Researcher: The target is probable trafficking protein particle complex subunit 2 from Nematostella vectensis: MLGNYYFAIVGHYDNPVYEKEFNQQMKMDSNDHRHLNQFIVHAALDLVDESMWGTTGMYLKSVDKFNEWFVSAFDPPLSWIIDPQFFLDLTSWMRFMMLHDVKNDDGIKNFFSDVYETFIKVLMNPFYEINSKIKSANFDKKVLLAAKKHILP

The starting binder is a 94-residue helical minibinder: SEAEEIVEDLEKALGKEKEIAQMMKDLKDEKEENGSVDLYDAFSTAFLALGAAYFIQEIAEEAIFYMVKEANPGLDEEEQDDKALEEIDKIFNN

A model of the two together, with the target as the first chain:
Amino acid sequence: MLGNYYFAIVGHYDNPVYEKEFNQQMKMDSNDHRHLNQFIVHAALDLVDESMWGTTGMYLKSVDKFNEWFVSAFDPPLSWIIDPQFFLDLTSWMRFMMLHDVKNDDGIKNFFSDVYETFIKVLMNPFYEINSKIKSANFDKKVLLAAKKHILP
Amino acid sequence: SEAEEIVEDLEKALGKEKEIAQMMKDLKDEKEENGSVDLYDAFSTAFLALGAAYFIQEIAEEAIFYMVKEANPGLDEEEQDDKALEEIDKIFNN
Repeated sequence: MLGNYYFAIVGHYDNPVYEKEFNQQMKMDSNDHRHLNQFIVHAALDLVDESMWGTTGMYLKSVDKFNEWFVSAFDPPLSWIIDPQFFLDLTSWMRFMMLHDVKNDDGIKNFFSDVYETFIKVLMNPFYEINSKIKSANFDKKVLLAAKKHILP
Repeated sequence: SEAEEIVEDLEKALGKEKEIAQMMKDLKDEKEENGSVDLYDAFSTAFLALGAAYFIQEIAEEAIFYMVKEANPGLDEEEQDDKALEEIDKIFNN
């Protein structure tokens, strides 16, 4: 069965800096679908943040089911990349989140890893304003490539 | 035009290269005057230089997308993008 995926990179103020859907089954109303995805992601942020207390690591959690949806998260330690003056600060600033209706733990883990590598280059771009939306077409195409490689059949 | 966008980005990159060059001169002057260099000054210079290099690589990758599109008008956009990404991988991740 083909799966539906919603990927988001959520910034320091719980704002989405990047969003991408990989829906292999078309939903009837994309506006209602977007509102639902945003609502589910916001609800899952508290769960992810709760699970992060006392935890370090790159990919730790396929967090709880959410009405037949899974939420997977990745919390890389990016704060020193964003501001060199916080060189030793390991507090998370950005979180990768995937809302999905099929199990694909290995595929999602590999997708997060590929996107993280590209995302670092975006964060280090001197013209990128922290917590702003990612506008790079290059980044968008590389995210799609990672999805084709790891999560789409 | 796509070429004009690339030139505009190259002009931004040149501005950052000038800033990095001045920071390198300041590091050299600091070393000569004090016998040592402040670690955070050196790190800040290296960090900006690395970030500028990633930006320049992105400019080159955008140029590759445009060149592949122009060379392959018979391919659809997805096929053009996939071909360009293959060429980028050969050049930068070989």

What does the site look like?

Modeller: The target offers a largely nonpolar patch around Ile81, Pro84, Met124, Pro126 and Phe127, then polar Ser136 and Asn138, and a basic stretch with Lys141, Lys142 and Lys148. The binder's second helix spans these regions, its first meets Pro126 and Phe127, and its third brings acidic side chains to the lysines. All structures and effects on binding here are computed predictions, not measurements.

Researcher: The starting binder is the first incumbent. What comes of mutating its glycine 51 to valine, tyrosine 54 to glutamine and leucine 85 to glutamate?

Modeller: That candidate ranks far lower. Tyr54 originally lies against the target's Lys121 and Met124, and Leu85 against its Leu145, so polar replacements may weaken both spots. Valine may also crowd the target near Pro126. No reliable pose emerges to separate these possibilities.

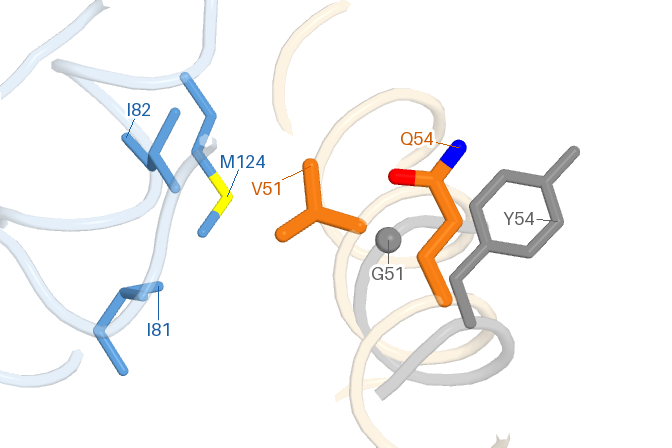
Glycine 51 to valine and tyrosine 54 to glutamine, with the old binder overlaid on the new pose, old side chains gray, new ones orange, and target Ile81, Ile82 and Met124 blue. Only one of the repeated predictions is pictured each time, with dashes for its possible hydrogen bonds; some don't hold up in repeat predictions, and the text doesn't count them.

Researcher: How about leucine 50 to methionine, glutamate 58 to serine and glutamate 78 to glutamine?

Modeller: Far lower too, with the binder's placement uncertain. Serine may be too short to keep Glu58's hydrogen bond to target Ser136, and glutamine lacks the charge for a salt bridge with target Lys148. Leu50's fit against target Met124 could also suffer.

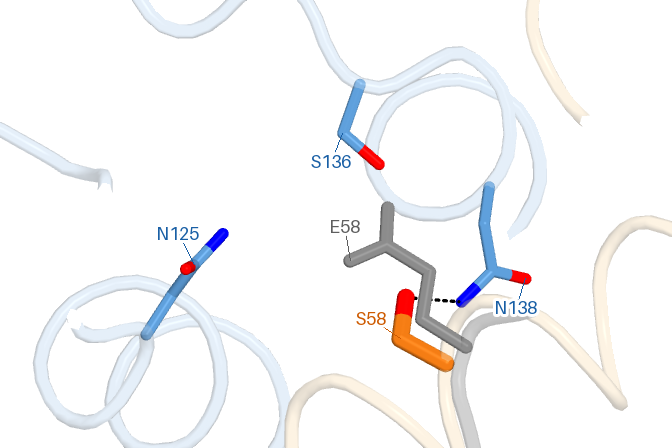
Glutamate 58 to serine, with target Asn125, Ser136 and Asn138.

Researcher: And phenylalanine 47 to tyrosine, tyrosine 54 to isoleucine and glutamate 58 to tyrosine?

Modeller: The ranking again falls steeply. Two rings that rest on target Met124 are altered, and a bulky ring replaces the acid beside target Ser136. Poor fit is plausible, but there is no dependable structure to confirm it.

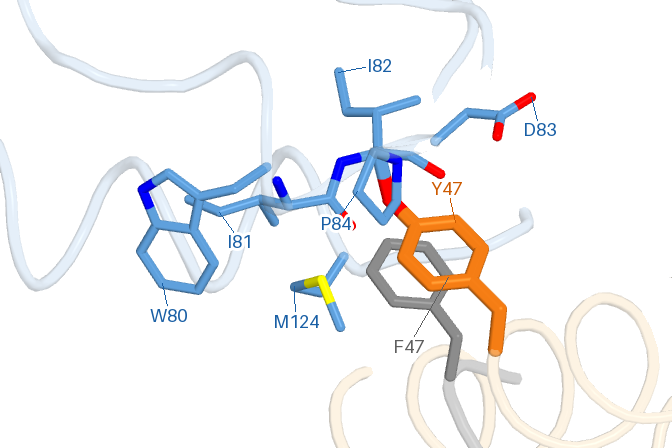
Phenylalanine 47 to tyrosine, with target Trp80 through Pro84 and Met124.

Researcher: What about glutamate 78 to isoleucine, aspartate 81 to tyrosine and aspartate 82 to tryptophan?

Modeller: This ranks much lower, so the start remains the incumbent. These binder acids form salt bridges with target Lys141 and Lys148. Removing them together probably costs the charge complementarity, and the prediction settles on no clear pose.

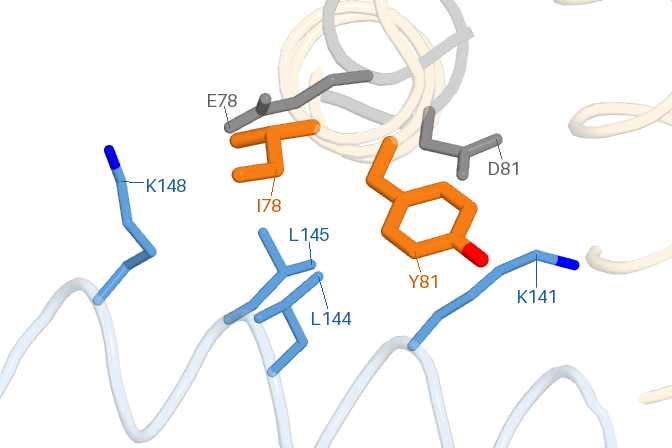
Aspartate 81 to tyrosine and glutamate 78 to isoleucine, with target Lys141, Leu144, Leu145 and Lys148.

Researcher: Lysine 28 to valine, isoleucine 56 to leucine and leucine 75 to aspartate?

Modeller: The candidate ranks higher, and all three mutations carry forward. None of these positions consistently touches the target before or after, so contacts do not explain the gain.

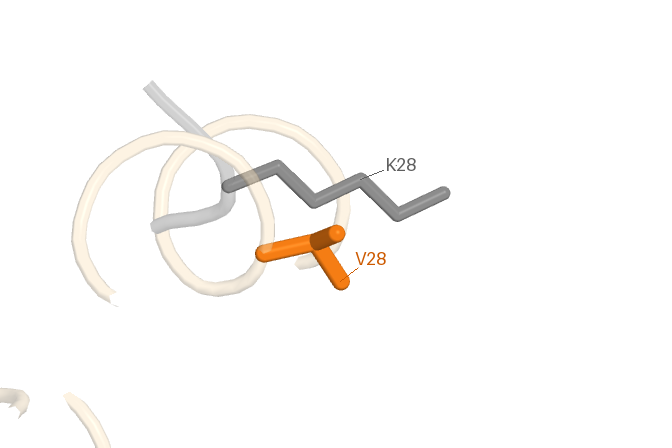
Lysine 28 to valine, with no target residue near enough to draw.

Researcher: What follows from lysine 18 to glutamate, phenylalanine 47 to histidine and alanine 52 to valine?

Modeller: A higher rank, making this the incumbent. His47 keeps phenylalanine's contact with target Pro84 and Met124 and adds hydrogen bonds to the backbone of target Trp80 and Ile81. A ring with polar nitrogens seems suited to exposed backbone beside nonpolar side chains. Binder position 18 stays off the interface and 52 only grazes target Pro126, so histidine is the likeliest contributor, though it is not isolated.

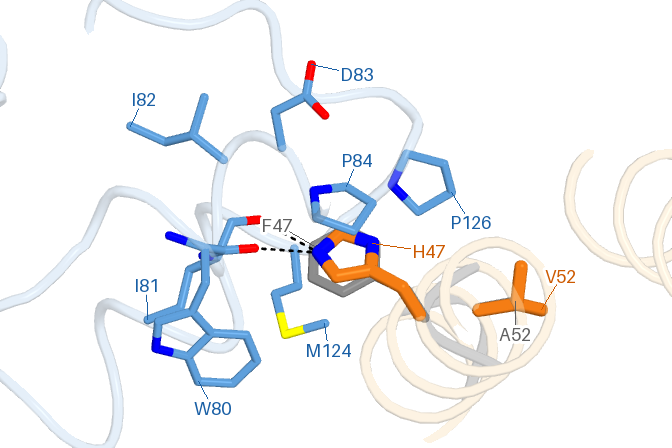
Phenylalanine 47 to histidine and alanine 52 to valine, with target Trp80 through Pro84, Met124 and Pro126.

Researcher: How do histidine 47 to phenylalanine, phenylalanine 65 to leucine and aspartate 81 to glutamate fare?

Modeller: Together they rank far lower. Phe47 still meets target Met124 but cannot make histidine's hydrogen bonds. The binder's Leu65 and Glu81 both touch target Lys141, whose salt bridge shifts from binder position 81 to Glu62. Any of these changes could contribute.

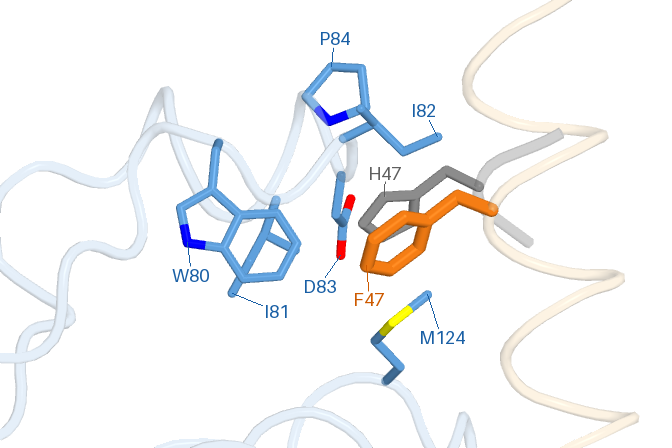
Histidine 47 to phenylalanine, with target Trp80 through Pro84 and Met124.

Researcher: And leucine 48 to tryptophan, glutamate 62 to tyrosine and aspartate 82 to tyrosine?

Modeller: That ranks lower. Trp48 gains a hydrogen bond to target Asp83, while Tyr82 trades the salt bridge with target Lys148 for contact with Leu145. However, the binder's His47 and Glu61 lose their hydrogen bonds to target Trp80 and Asn138, respectively. The larger rings may shift how the helix sits.

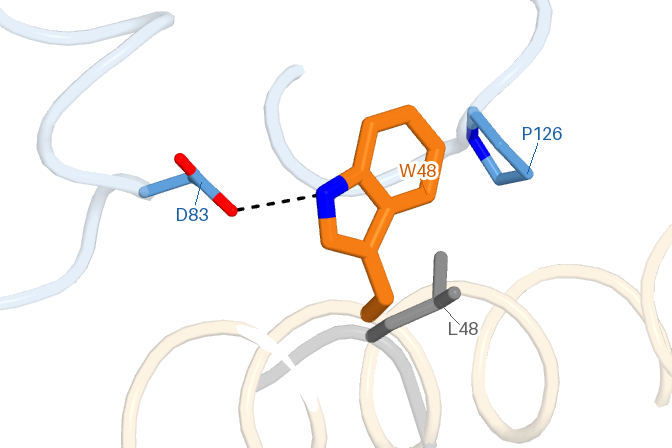
Leucine 48 to tryptophan, with target Asp83 and Pro126.

Researcher: What of aspartate 29 to serine, histidine 47 to phenylalanine and tyrosine 66 to leucine?

Modeller: It comes out lower than the incumbent. Of the three positions, only 47 steadily touches the target. Phenylalanine nestles against target Trp80, Ile81, Ile82 and Met124, which suggests that nonpolar contact does not make up for the lost backbone hydrogen bonds.

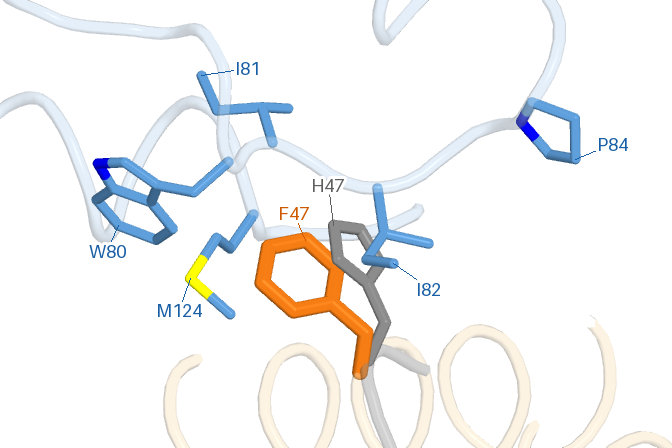
Histidine 47 to phenylalanine, with target Trp80, Ile81, Ile82, Pro84 and Met124.

Researcher: Glutamate 5 to lysine, lysine 12 to methionine and glutamate 62 to glutamine?

Modeller: The rank is about level, and the incumbent stays. Met12 rests on target Phe127 as lysine does, Gln62 only brushes target Asn138, and binder position 5 makes no lasting contact.

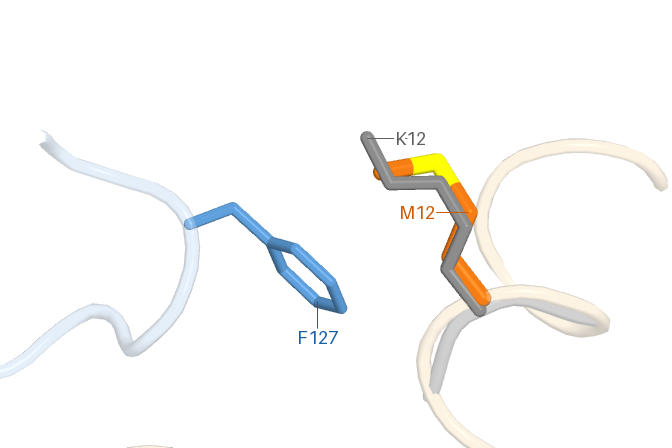
Lysine 12 to methionine, with target Phe127.

Researcher: How about glutamate 32 to asparagine, histidine 47 to phenylalanine and glutamate 58 to aspartate?

Modeller: This candidate ranks lower. Binder position 32 is off the interface, 47 again loses its hydrogen bonds, and the shorter Asp58 bonds to target Asn138 instead of Ser136. Each return to Phe47 ranks lower, supporting histidine, although other mutations always accompany it.

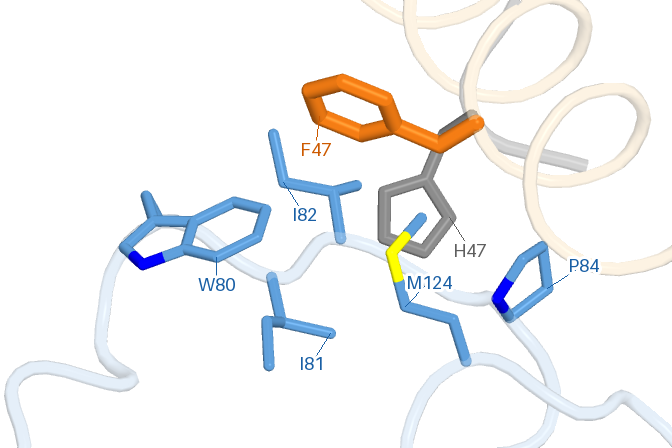
Histidine 47 to phenylalanine, beside target Trp80, Ile81, Ile82, Pro84 and Met124.

Researcher: And phenylalanine 65 to tyrosine, glutamate 78 to glutamine and leucine 85 to methionine?

Modeller: Slightly lower. Tyr65 stays on target Lys141, and Met85 moves there from target Leu145. The salt bridges from binder positions 78 and 81 disappear, perhaps partly offset by new hydrogen bonds from binder Tyr40 to target Gln85.

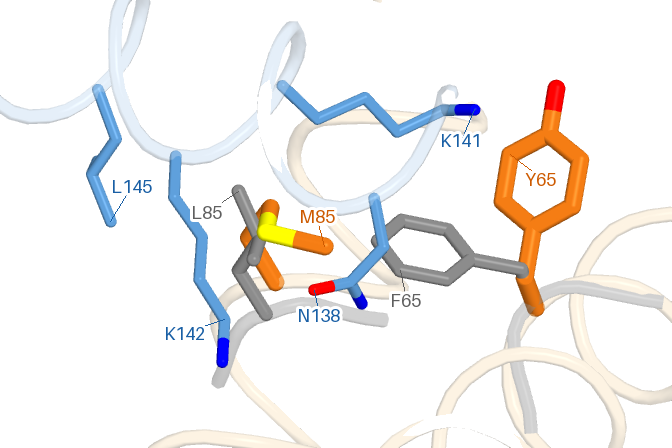
Leucine 85 to methionine and phenylalanine 65 to tyrosine, with target Asn138, Lys141, Lys142 and Leu145.

Researcher: What happens with lysine 12 to methionine, tyrosine 54 to phenylalanine and glutamate 62 to asparagine?

Modeller: The candidate ranks higher and becomes the incumbent. Phe54 keeps a ring against target Lys121 and Met124, where the hydroxyl may be unnecessary. Met12 stays on target Phe127, and Asn62 skims target Asn138. Elsewhere, binder Tyr40 and Phe43 gain contact with target Pro84 and Trp80. Met12 also appears in the level candidate, which hints at the other two mutations without settling the cause.

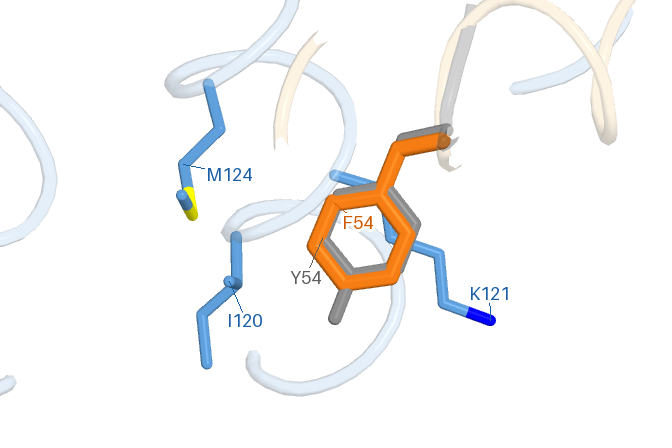
Tyrosine 54 to phenylalanine, with target Ile120, Lys121 and Met124.

Researcher: Serine 44 to methionine, leucine 50 to isoleucine and aspartate 82 to tryptophan?

Modeller: The ranking is essentially unchanged, so these are not kept. Met44 leans on target Pro84, Ile50 retains target Met124, and Trp82 meets target Leu145. The added packing may balance the loss of the Asp82 salt bridge and of His47's hydrogen bond to target Trp80.

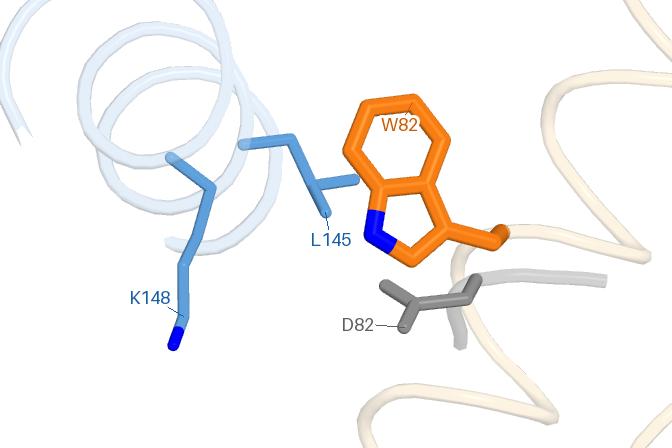
Aspartate 82 to tryptophan, with target Leu145 and Lys148.

Researcher: Which design ranks highest overall?

Modeller: The incumbent carrying Met12, Glu18, Val28, His47, Val52, Phe54, Leu56, Asn62 and Asp75. It ranks far higher than the start and has a confidently predicted interface: SEAEEIVEDLEMALGKEEEIAQMMKDLVDEKEENGSVDLYDAFSTAHLALGVAFFLQEIAENAIFYMVKEANPGDDEEEQDDKALEEIDKIFNN

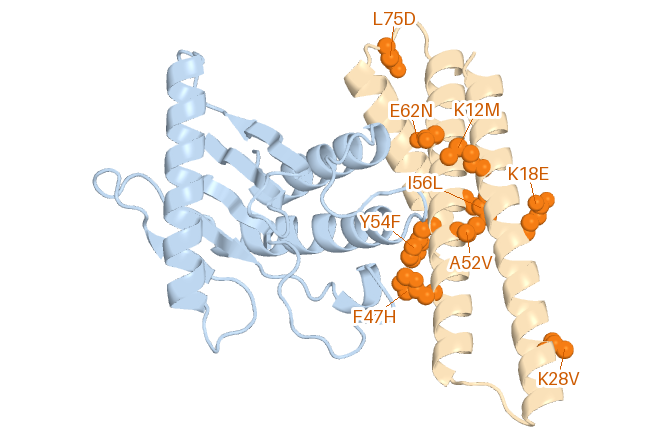
The final complex, with the target pale blue, the binder pale orange and side chains that differ from the start as orange spheres.

Researcher: So what does this target want from a binder?

Modeller: The predictions favor histidine at binder position 47, where it both packs and hydrogen-bonds to the target's Trp80 and Ile81 backbone. They favor nonpolar cover from target Met124 to Phe127, here an aliphatic residue at binder position 50 and rings at 54 and 55, though 55 is never varied. The top design keeps Glu58 and Glu61 facing target Ser136, Asn138 and Lys142, with Phe65 on target Lys141 and Leu85 on target Leu145.

Acids at binder positions 78, 81 and 82 suit the target's lysines, although 82 accepts tryptophan in one combination. The predictions argue against removing those acids together, replacing Glu58, or losing the ring at 54. Each preference is inferred from mutations made in groups.